# Reshaping a minibinder on the surface of a VRR-NUC domain

The surface in question belongs to a VRR-NUC domain from Eubacteriales. It runs from an aromatic-rich loop across several strands to the end of a helix, and a 94-residue helical minibinder was modelled over it. Nothing here was tested in an assay, so every structure and every effect on binding is a computer prediction.

The target: MAKTPEGKFQEQVIKYLKSLNNCWYVKIWGGGFMKSGIPDILCCIGGKFIAVELKAEGGKPSALQEYNIEKINKCGGLGYILYPNQFEQFKKEIESYDS

The starting binder: GEEIAEEFLEFLKQMVKNAKKQASTSKNPEPMKAITEAFEEFAKTAEKAFKEIVEPSKSSGESPEEVLEKLPEAAEEILMDEMLKLAKKINKNS

Computed backbone of the complex, before any changes:
Amino acid sequence: MAKTPEGKFQEQVIKYLKSLNNCWYVKIWGGGFMKSGIPDILCCIGGKFIAVELKAEGGKPSALQEYNIEKINKCGGLGYILYPNQFEQFKKEIESYDS
Amino acid sequence: GEEIAEEFLEFLKQMVKNAKKQASTSKNPEPMKAITEAFEEFAKTAEKAFKEIVEPSKSSGESPEEVLEKLPEAAEEILMDEMLKLAKKINKNS
């Protein structure tokens, strides 16, 4: 069950991405054996590859998560480590690519 | 052991299925078709690499149990590598 604070935030972000007209997204399987390191959500909008690692308030990214996000940025994508208080700014940035 | 491999392969199948579903409902299908094809290739490459890790275990000198303990880490490495390839493809073709 995705009832943790992070899981609730993930549901909120996915609901937002679904509302966009030109956003492709996929939720990365985070249960079972595949944890740490891989961003939680991948999306593509306006020709940009975007990867998002979600954190609940007070959560900290692992060194591997940070490293992988950095590698995505270096490849010309947009990597995010996203906390709930950054969600409104994230929406503004994503919408700039949707237009 | 086999259950972990089945979970990973099922995840790959669902990821491609979701990509195709989103592409089929898009108002701008041509860019989404290109992305879907990239994800299909990603899933095929990951599946093949994952099966090669599992199937030749006896020839490597490791027991099947030792190989299976490494599968979650190997799966993460495969997915991360393919995600980086996908990022480069999308940004080049945008």
């Amino acid at each position: 069950m995705a009832k943790t604070p992070e899981g609730k935030f993930q549901e909120q972000v996915i609901k937002y991405l679904k509302s966009l007209n030109n956003c492709w997204y996929v939720k990365i399987w985070g249960g079972g054996f595949m944890k740490s390191g891989i961003p939680d959500i991948l999306c593509c909008i306006g020709g940009k590859f975007i990867a998002v690692e979600l954190k609940a308030e007070g959560g900290k990214p692992s060194a591997l998560q940070e490293y992988n996000i950095e590698k995505i940025n270096k490849c010309g994508g947009l990597g995010y480590i996203l906390y709930p208080n950054q969600f409104e700014q994230f929406k503004k940035e994503i919408e700039s690519y949707d237009s | 052991g086999e259950e972990i491999a089945e979970e990973f392969l099922e995840f790959l199948k669902q990821m491609v299925k979701n990509a195709k579903k989103q592409a089929s409902t898009s108002k701008n299908p041509e860019p989404m078709k290109a992305i879907t094809e990239a994800f299909e290739e990603f899933a095929k490459t990951a599946e093949k690499a994952f099966k090669e890790i599992v199937e030749p275990s006896k020839s490597s000198g490791e027991s099947p149990e030792e190989v299976l303990e490494k599968l979650p880490e190997a799966a993460e490495e495969i997915l991360m590598d393919e995600m980086l390839k996908l990022a480069k493809k999308i940004n080049k073709n945008s």

Binder helix 1 lay along target W24, I28, W29 and F33, while helix 2 covered target W24, L42 and C44. Helix 3 stretched from target I38 past F49 to I72 and C75. Each design below was made from, and compared with, the best one so far, called the parent. Substitutions always refer to the binder.

## E76S/M83Q

With E76S/M83Q, the design was expected to be a weaker binder than the start, and it was dropped. In helix 3, E76 had rested on target I38, and M83 on target I38, P39 and L42. The new design had no reliable docked position. Shortening one side chain and making the other polar probably left this greasy patch poorly covered, though either could have been responsible.

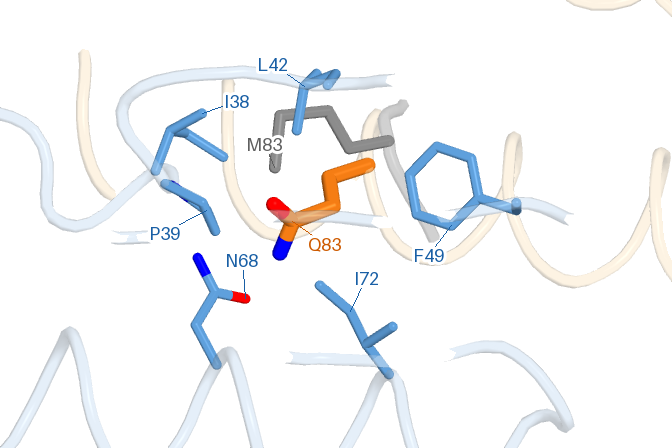
M83Q near target I38, P39 and L42, with the old side chain gray, the new one orange and target residues blue. In every panel, a dashed line is a polar contact in that particular model; the description keeps to bonds found in a majority of the models.

## P72K

P72K was predicted to make a much stronger binder and became the parent. The proline had only grazed target F33, and the lysine made no lasting target contact. Elsewhere, binder M15 reached target I28 and binder M32 reached target C44, while contacts with target L42 and P39 were lost. Proline lacks the backbone NH that helices use for hydrogen bonding, so removing it may have let helix 3 settle better.

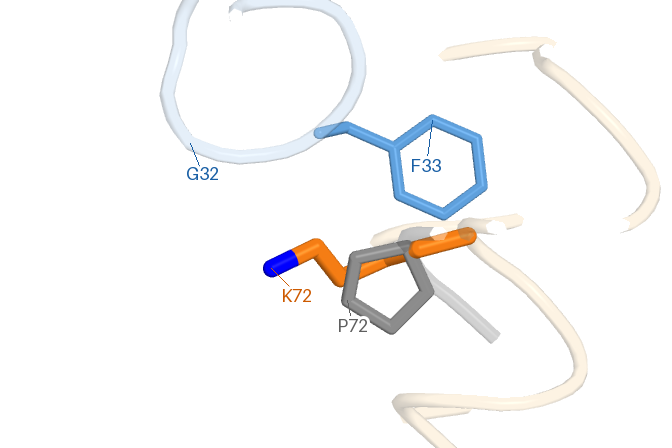
P72K beside target G32 and F33.

## A87R

A much weaker binder was expected from A87R, which was discarded. The alanine in helix 3 had sat against target F49, and with arginine there the complex could not be modelled with confidence. A long, charged side chain probably had no way to stay hydrated at this nonpolar site.

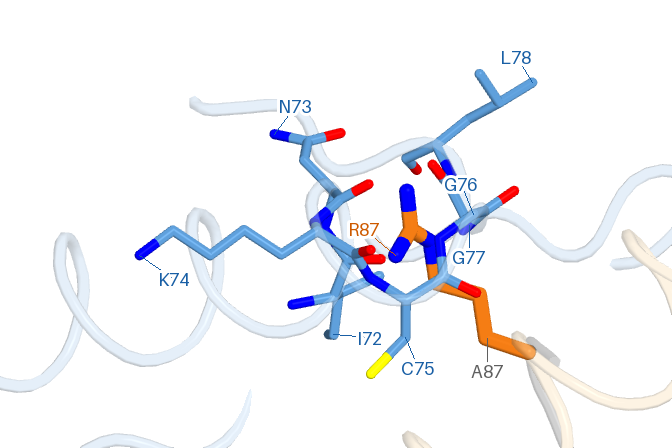
A87R laid onto the earlier design's pose, near target I72, C75 and G76.

## F39H/N91S

The F39H/N91S design was expected to bind far more weakly and was set aside. F39 in helix 2 had leaned on target W24, and N91 in helix 3 had hydrogen-bonded to the backbone of target F49 and G76. No dependable binding arrangement emerged. Histidine is more polar than phenylalanine and serine has less reach than asparagine, so both anchors may have suffered.

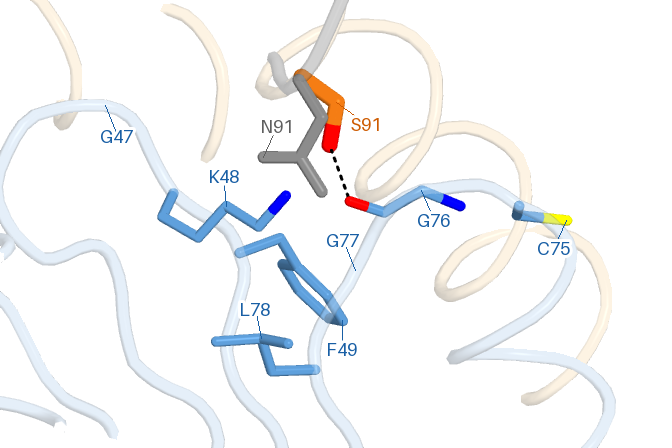
N91S near target F49, C75 and G76.

## M83R

M83R gave a far weaker predicted binder, leaving the parent in place. The methionine had nestled among target I38, L42 and F49, but the arginine design found no convincing fit. Burying a charge among these hydrophobic residues is likely costly, which suggests that polarity here also hurt the earlier glutamine design.

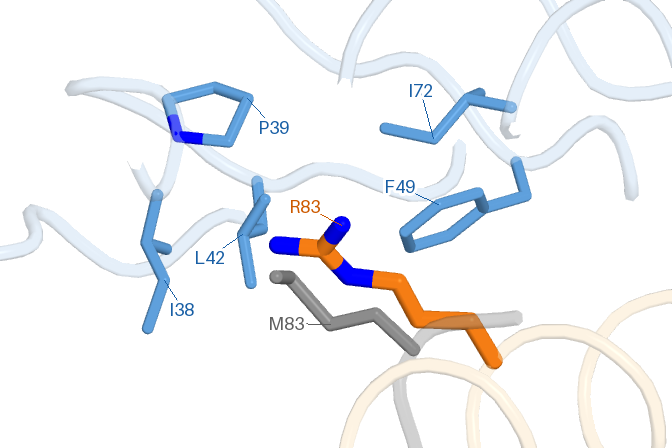
M83R facing target I38, L42 and F49.

## M32W/I35L

Predicted binding fell sharply with M32W/I35L, and the pair was not kept. Both helix 2 residues had touched target W24 and C44. The tryptophan retained these and added target I45, whereas the leucine held only W24. Despite other new contacts, binder I90 lost target C44 and binder S94 lost target G47. The extra bulk may have nudged the end of helix 3 away.

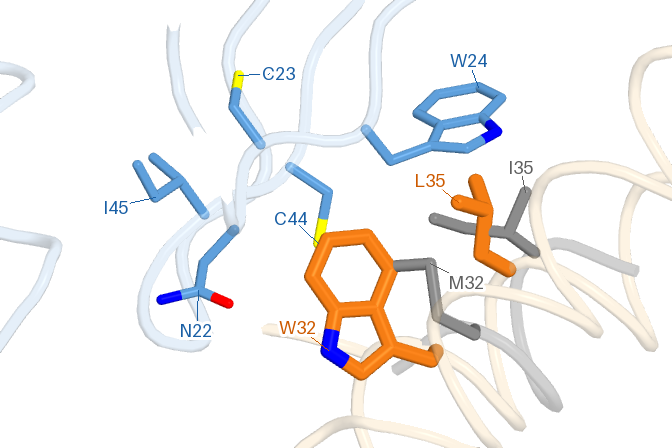
M32W/I35L against target W24, C44 and I45.

## I35V

On its own, I35V was expected to yield a weaker binder, so isoleucine stayed. Valine, one carbon smaller, still met target W24 but no longer reached C44, and binder F8 lost target W29. Isoleucine's shape seemed better suited to spanning W24 and C44 in this parent.

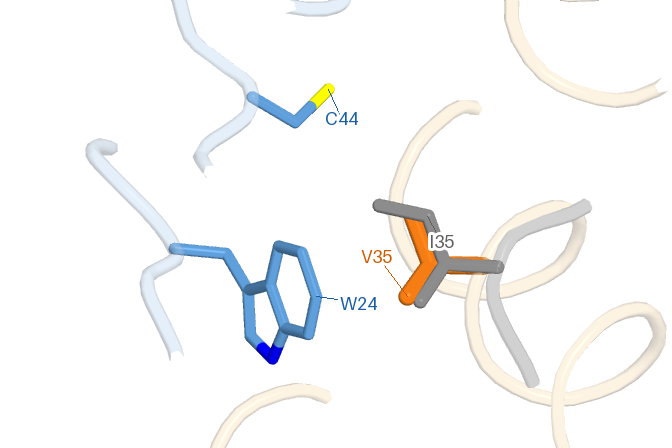
I35V next to target W24 and C44.

## F8W/L71W

F8W/L71W left predicted binding about the same and was not adopted. F8 in helix 1 had packed against target W29, F33 and M34, while the tryptophan met G32 instead. Binder position 71 had no persistent target contact in either form. The contacts do not explain why the rearrangement cost so little.

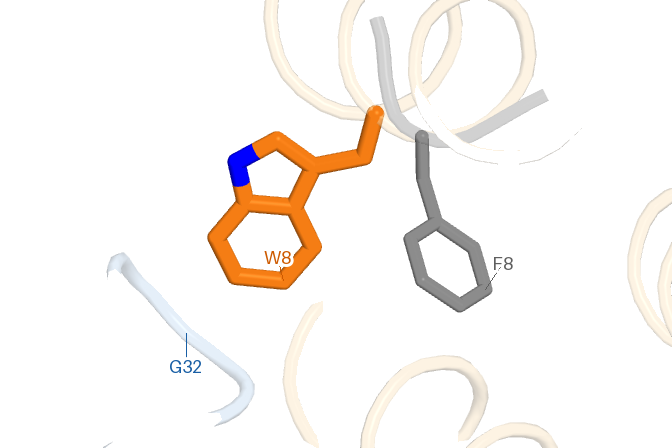
F8W near target G32, with the old binder laid onto the new pose.

## K72T/S94A

The K72T/S94A design was a weaker binder by prediction and went no further. Unlike lysine, threonine touched target F33 and hydrogen-bonded to its backbone. At the binder's tail, alanine lay against target K48 but gave up serine's hydrogen bond to it and the contact with target G47. Binder M15 also lost target I28. These losses, or threonine's poorer fit to a helix, may have outweighed the new bond.

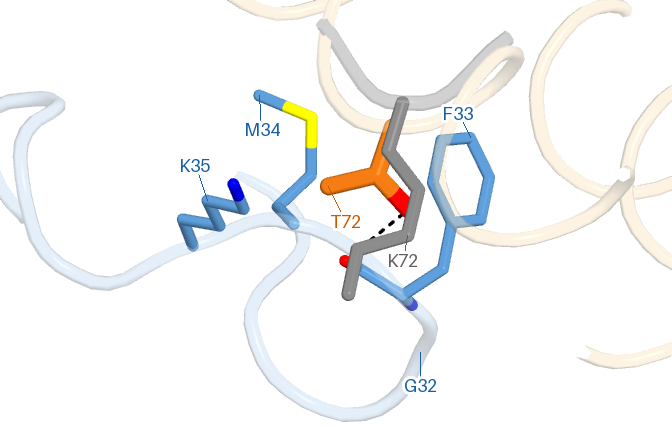
K72T alongside target G32, F33 and M34.

## I4V/E76K

I4V/E76K was also expected to be a weaker binder, and the parent stood. I4 had just brushed target F33, and valine made no steady contact. E76 had hydrogen-bonded to target S36 and the backbone of G37. Lysine lay against target S36, I38 and L64 without either bond. It cannot accept hydrogen bonds as glutamate does, a plausible cause that this pair did not isolate.

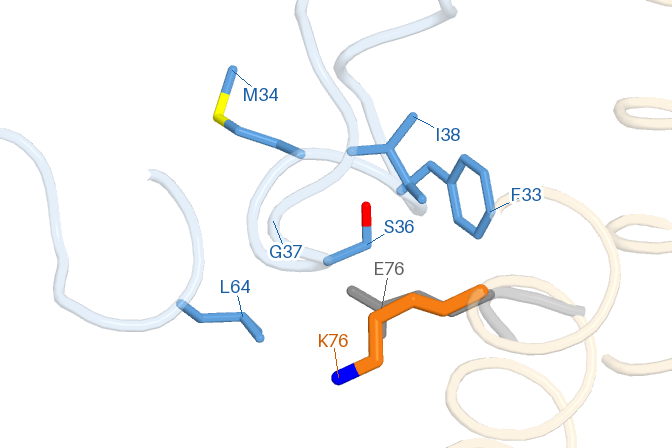
E76K near target S36, G37, I38 and L64.

## M15I/I35M

The prediction for M15I/I35M was a weaker binder, so neither substitution was retained. In helix 1, residue 15 kept target V26 but traded I28 for W24. Residue 35 kept target W24 but traded C44 for F49, and binder M32 lost C44 too. New contacts elsewhere did not compensate. Both swaps preserved hydrophobicity, suggesting that shape mattered as well.

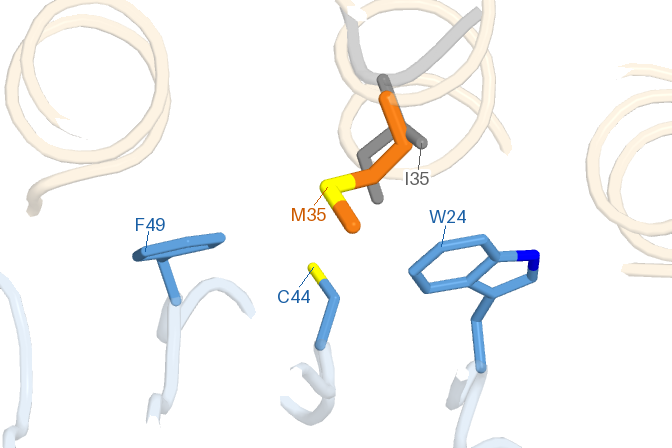
I35M among target W24, C44 and F49.

## A75K

A75K lowered the expected binding strength and was left behind. The alanine in helix 3 had no consistent target contact in this parent, whereas lysine reached target F33. Binder M83 gained target P39, but binder M15 lost target I28. Fitting lysine beside the loop may have disturbed more useful packing.

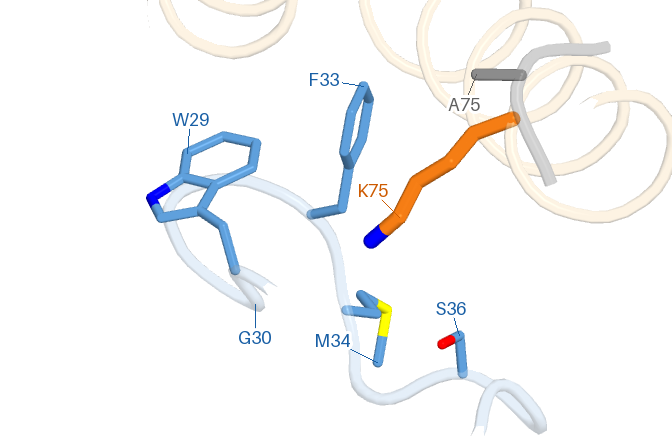
A75K by target W29, F33 and M34.

## L86E

With L86E came a much weaker predicted binder, which was rejected. The leucine in helix 3 had covered target F49, and the glutamate design could not be placed reliably. A carboxylate is probably a poor replacement for hydrocarbon against the aromatic ring.

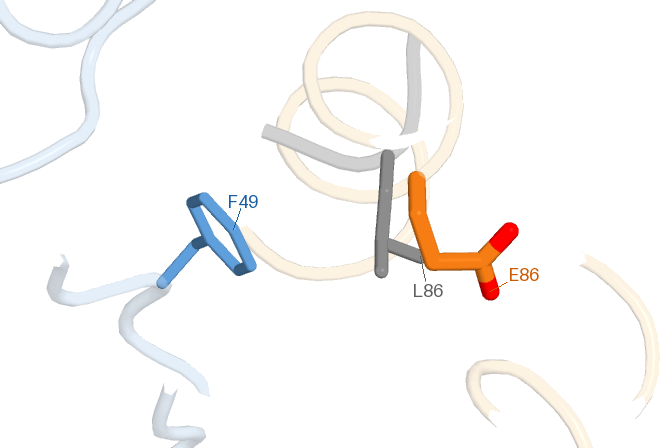
L86E beside target F49.

## Q22G/M83I

Q22G/M83I was expected to be a stronger binder and took over as parent. Glycine in helix 1 kept only a trace of glutamine's contact with target W24. Isoleucine at 83 held target L42 and F49 while exchanging I38 for I72. Around the target loop, binder F11 gained M34 and binder L68 gained F33, though other contacts with W29 and S36 faded. A compact, branched hydrophobe may suit the site at 83, but the gain belongs to the pair.

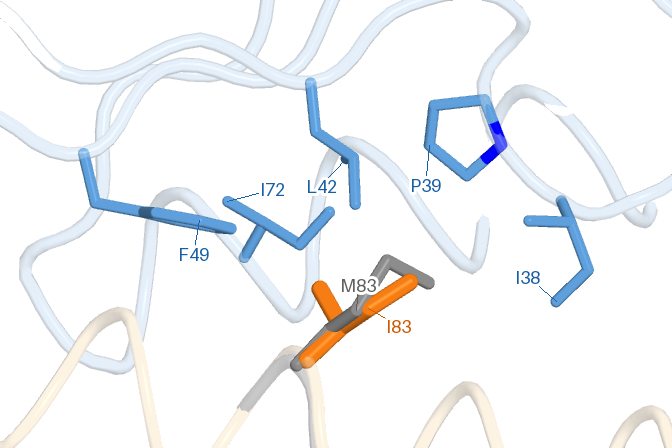
M83I among target I38, L42, F49 and I72.

## F11L/L79Y

F11L/L79Y was predicted to be a far weaker binder and was abandoned. F11 in helix 1 had spread across target W29, G30, F33 and M34, but leucine reached only W29. In helix 3, L79 had touched target M34 and I38, and tyrosine kept only I38. Binder M80 lost target I38 as well. Together, the substitutions appeared to loosen the hold on this loop from both sides.

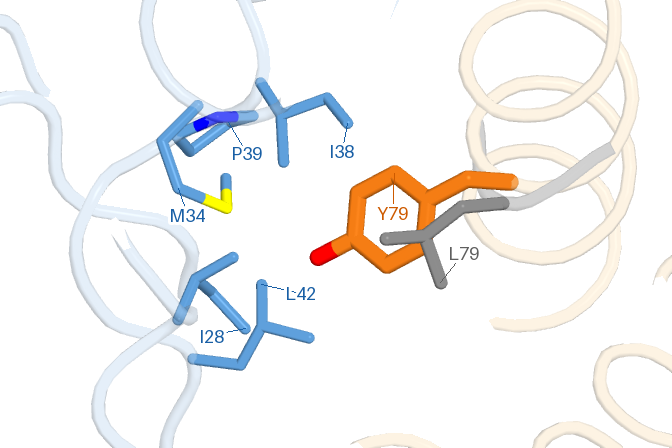
L79Y near target I28, M34 and I38.

## F8A/N18D

Expected binding was essentially unchanged by F8A/N18D, and the parent was kept. Alanine still touched target F33, which binder L12 and F50 now also reached. N18 in helix 1 had skimmed target V26, and aspartate made no lasting contact. Neighbouring residues may have compensated for the missing ring, consistent with the earlier tolerance of tryptophan at position 8.

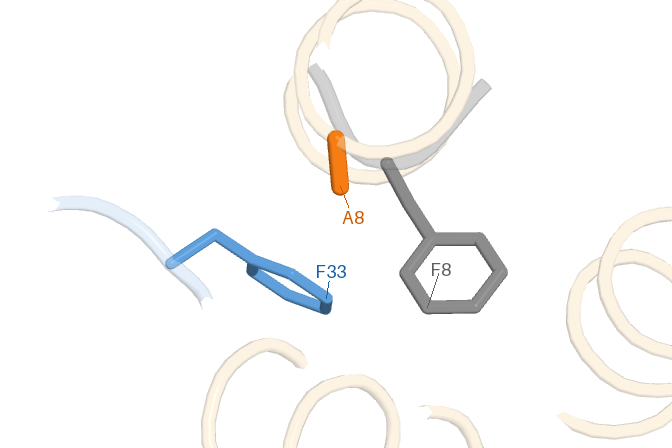
F8A next to target F33.

## T25V/I90L

T25V/I90L was expected to be neither a stronger nor a weaker binder, and it was not carried forward. Binder residue 25 stayed clear of the target. Near the end of helix 3, leucine kept isoleucine's contact with target F49 but lost C44 and G47, while binder N91 gained target G77. Covering F49 may have been enough here.

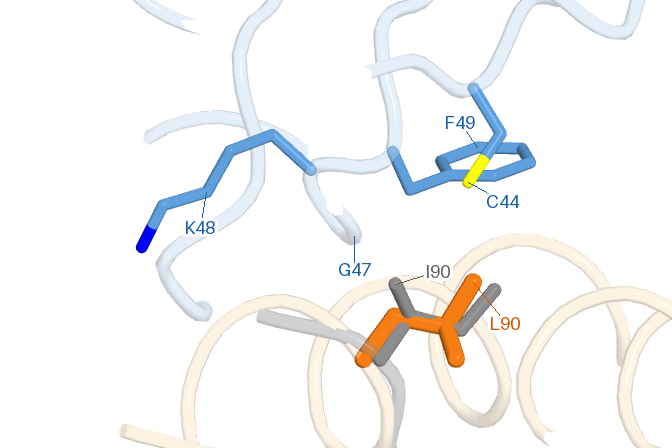
I90L near target C44, G47 and F49.

## E76M/L84A

The model made E76M/L84A a much weaker binder, so it was dropped. Methionine left glutamate's spot on target I38 for S36 and L64. L84 in helix 3 had packed against target K71, I72 and C75, whereas alanine scarcely reached K71 and C75. A new salt bridge from binder D81 to target K71 did not rescue the design. Lost packing on the target helix is a likely contributor, although both substitutions may have mattered.

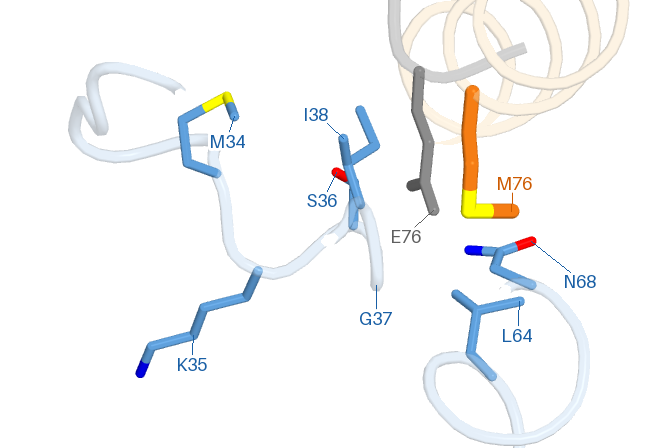
E76M near target S36, I38 and L64.

## P31V/A87I

A stronger binder was expected from P31V/A87I, and it became the parent. In helix 2, valine packed against target C44, which proline had only grazed, while binder I35 and I90 lost that contact. Isoleucine at 87 extended alanine's contact with target F49 to I72, C75, G76 and G77. The site where arginine had fared badly thus seemed to have room for a larger nonpolar group, although the valine may share the credit.

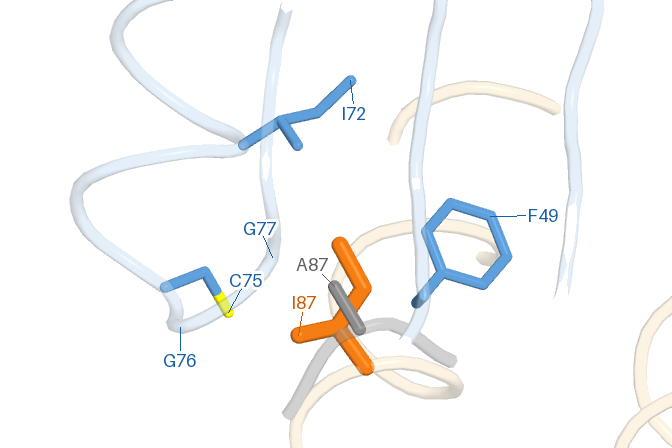
A87I among target F49, I72, C75, G76 and G77.

## What this target wants from a binder

The best design overall carried Q22G/P31V/P72K/M83I/A87I. It was expected to be a much stronger binder than the start, with a confidently modelled interface.

Its sequence: GEEIAEEFLEFLKQMVKNAKKGASTSKNPEVMKAITEAFEEFAKTAEKAFKEIVEPSKSSGESPEEVLEKLKEAAEEILMDEILKLIKKINKNS

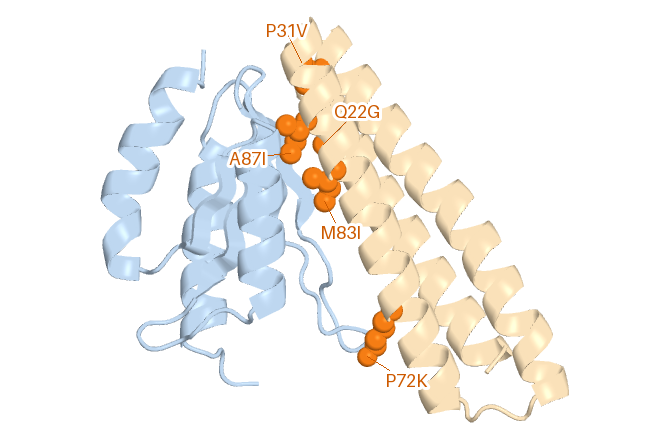
The final complex, with the target pale blue, the binder pale orange and side chains that differ from the start as orange spheres.

The predictions favor a hydrophobic face on helix 3. Binder I83, L86 and I87 gathered around target F49, with M80 and L84 on the target helix around I72. Single substitutions that put a charge at 83, 86 or 87 were each heavily penalized.

Elsewhere, the predictions favor keeping binder F11 on the target's W29–M34 loop, M15 and L79 on target I28, and nonpolar M32, I35 and F39 on target W24, with V31 on target C44. Flanking the helix 3 face, binder E76 and N91 supplied hydrogen bonds to the target backbone. Every design replacing either had weaker predicted binding, though always alongside another substitution.

Binder positions 8 and 90 looked more forgiving. The things to avoid are proline at 72, charge in the hydrophobic centre, a shorter side chain at 35, and new peripheral contacts that come at the expense of existing packing.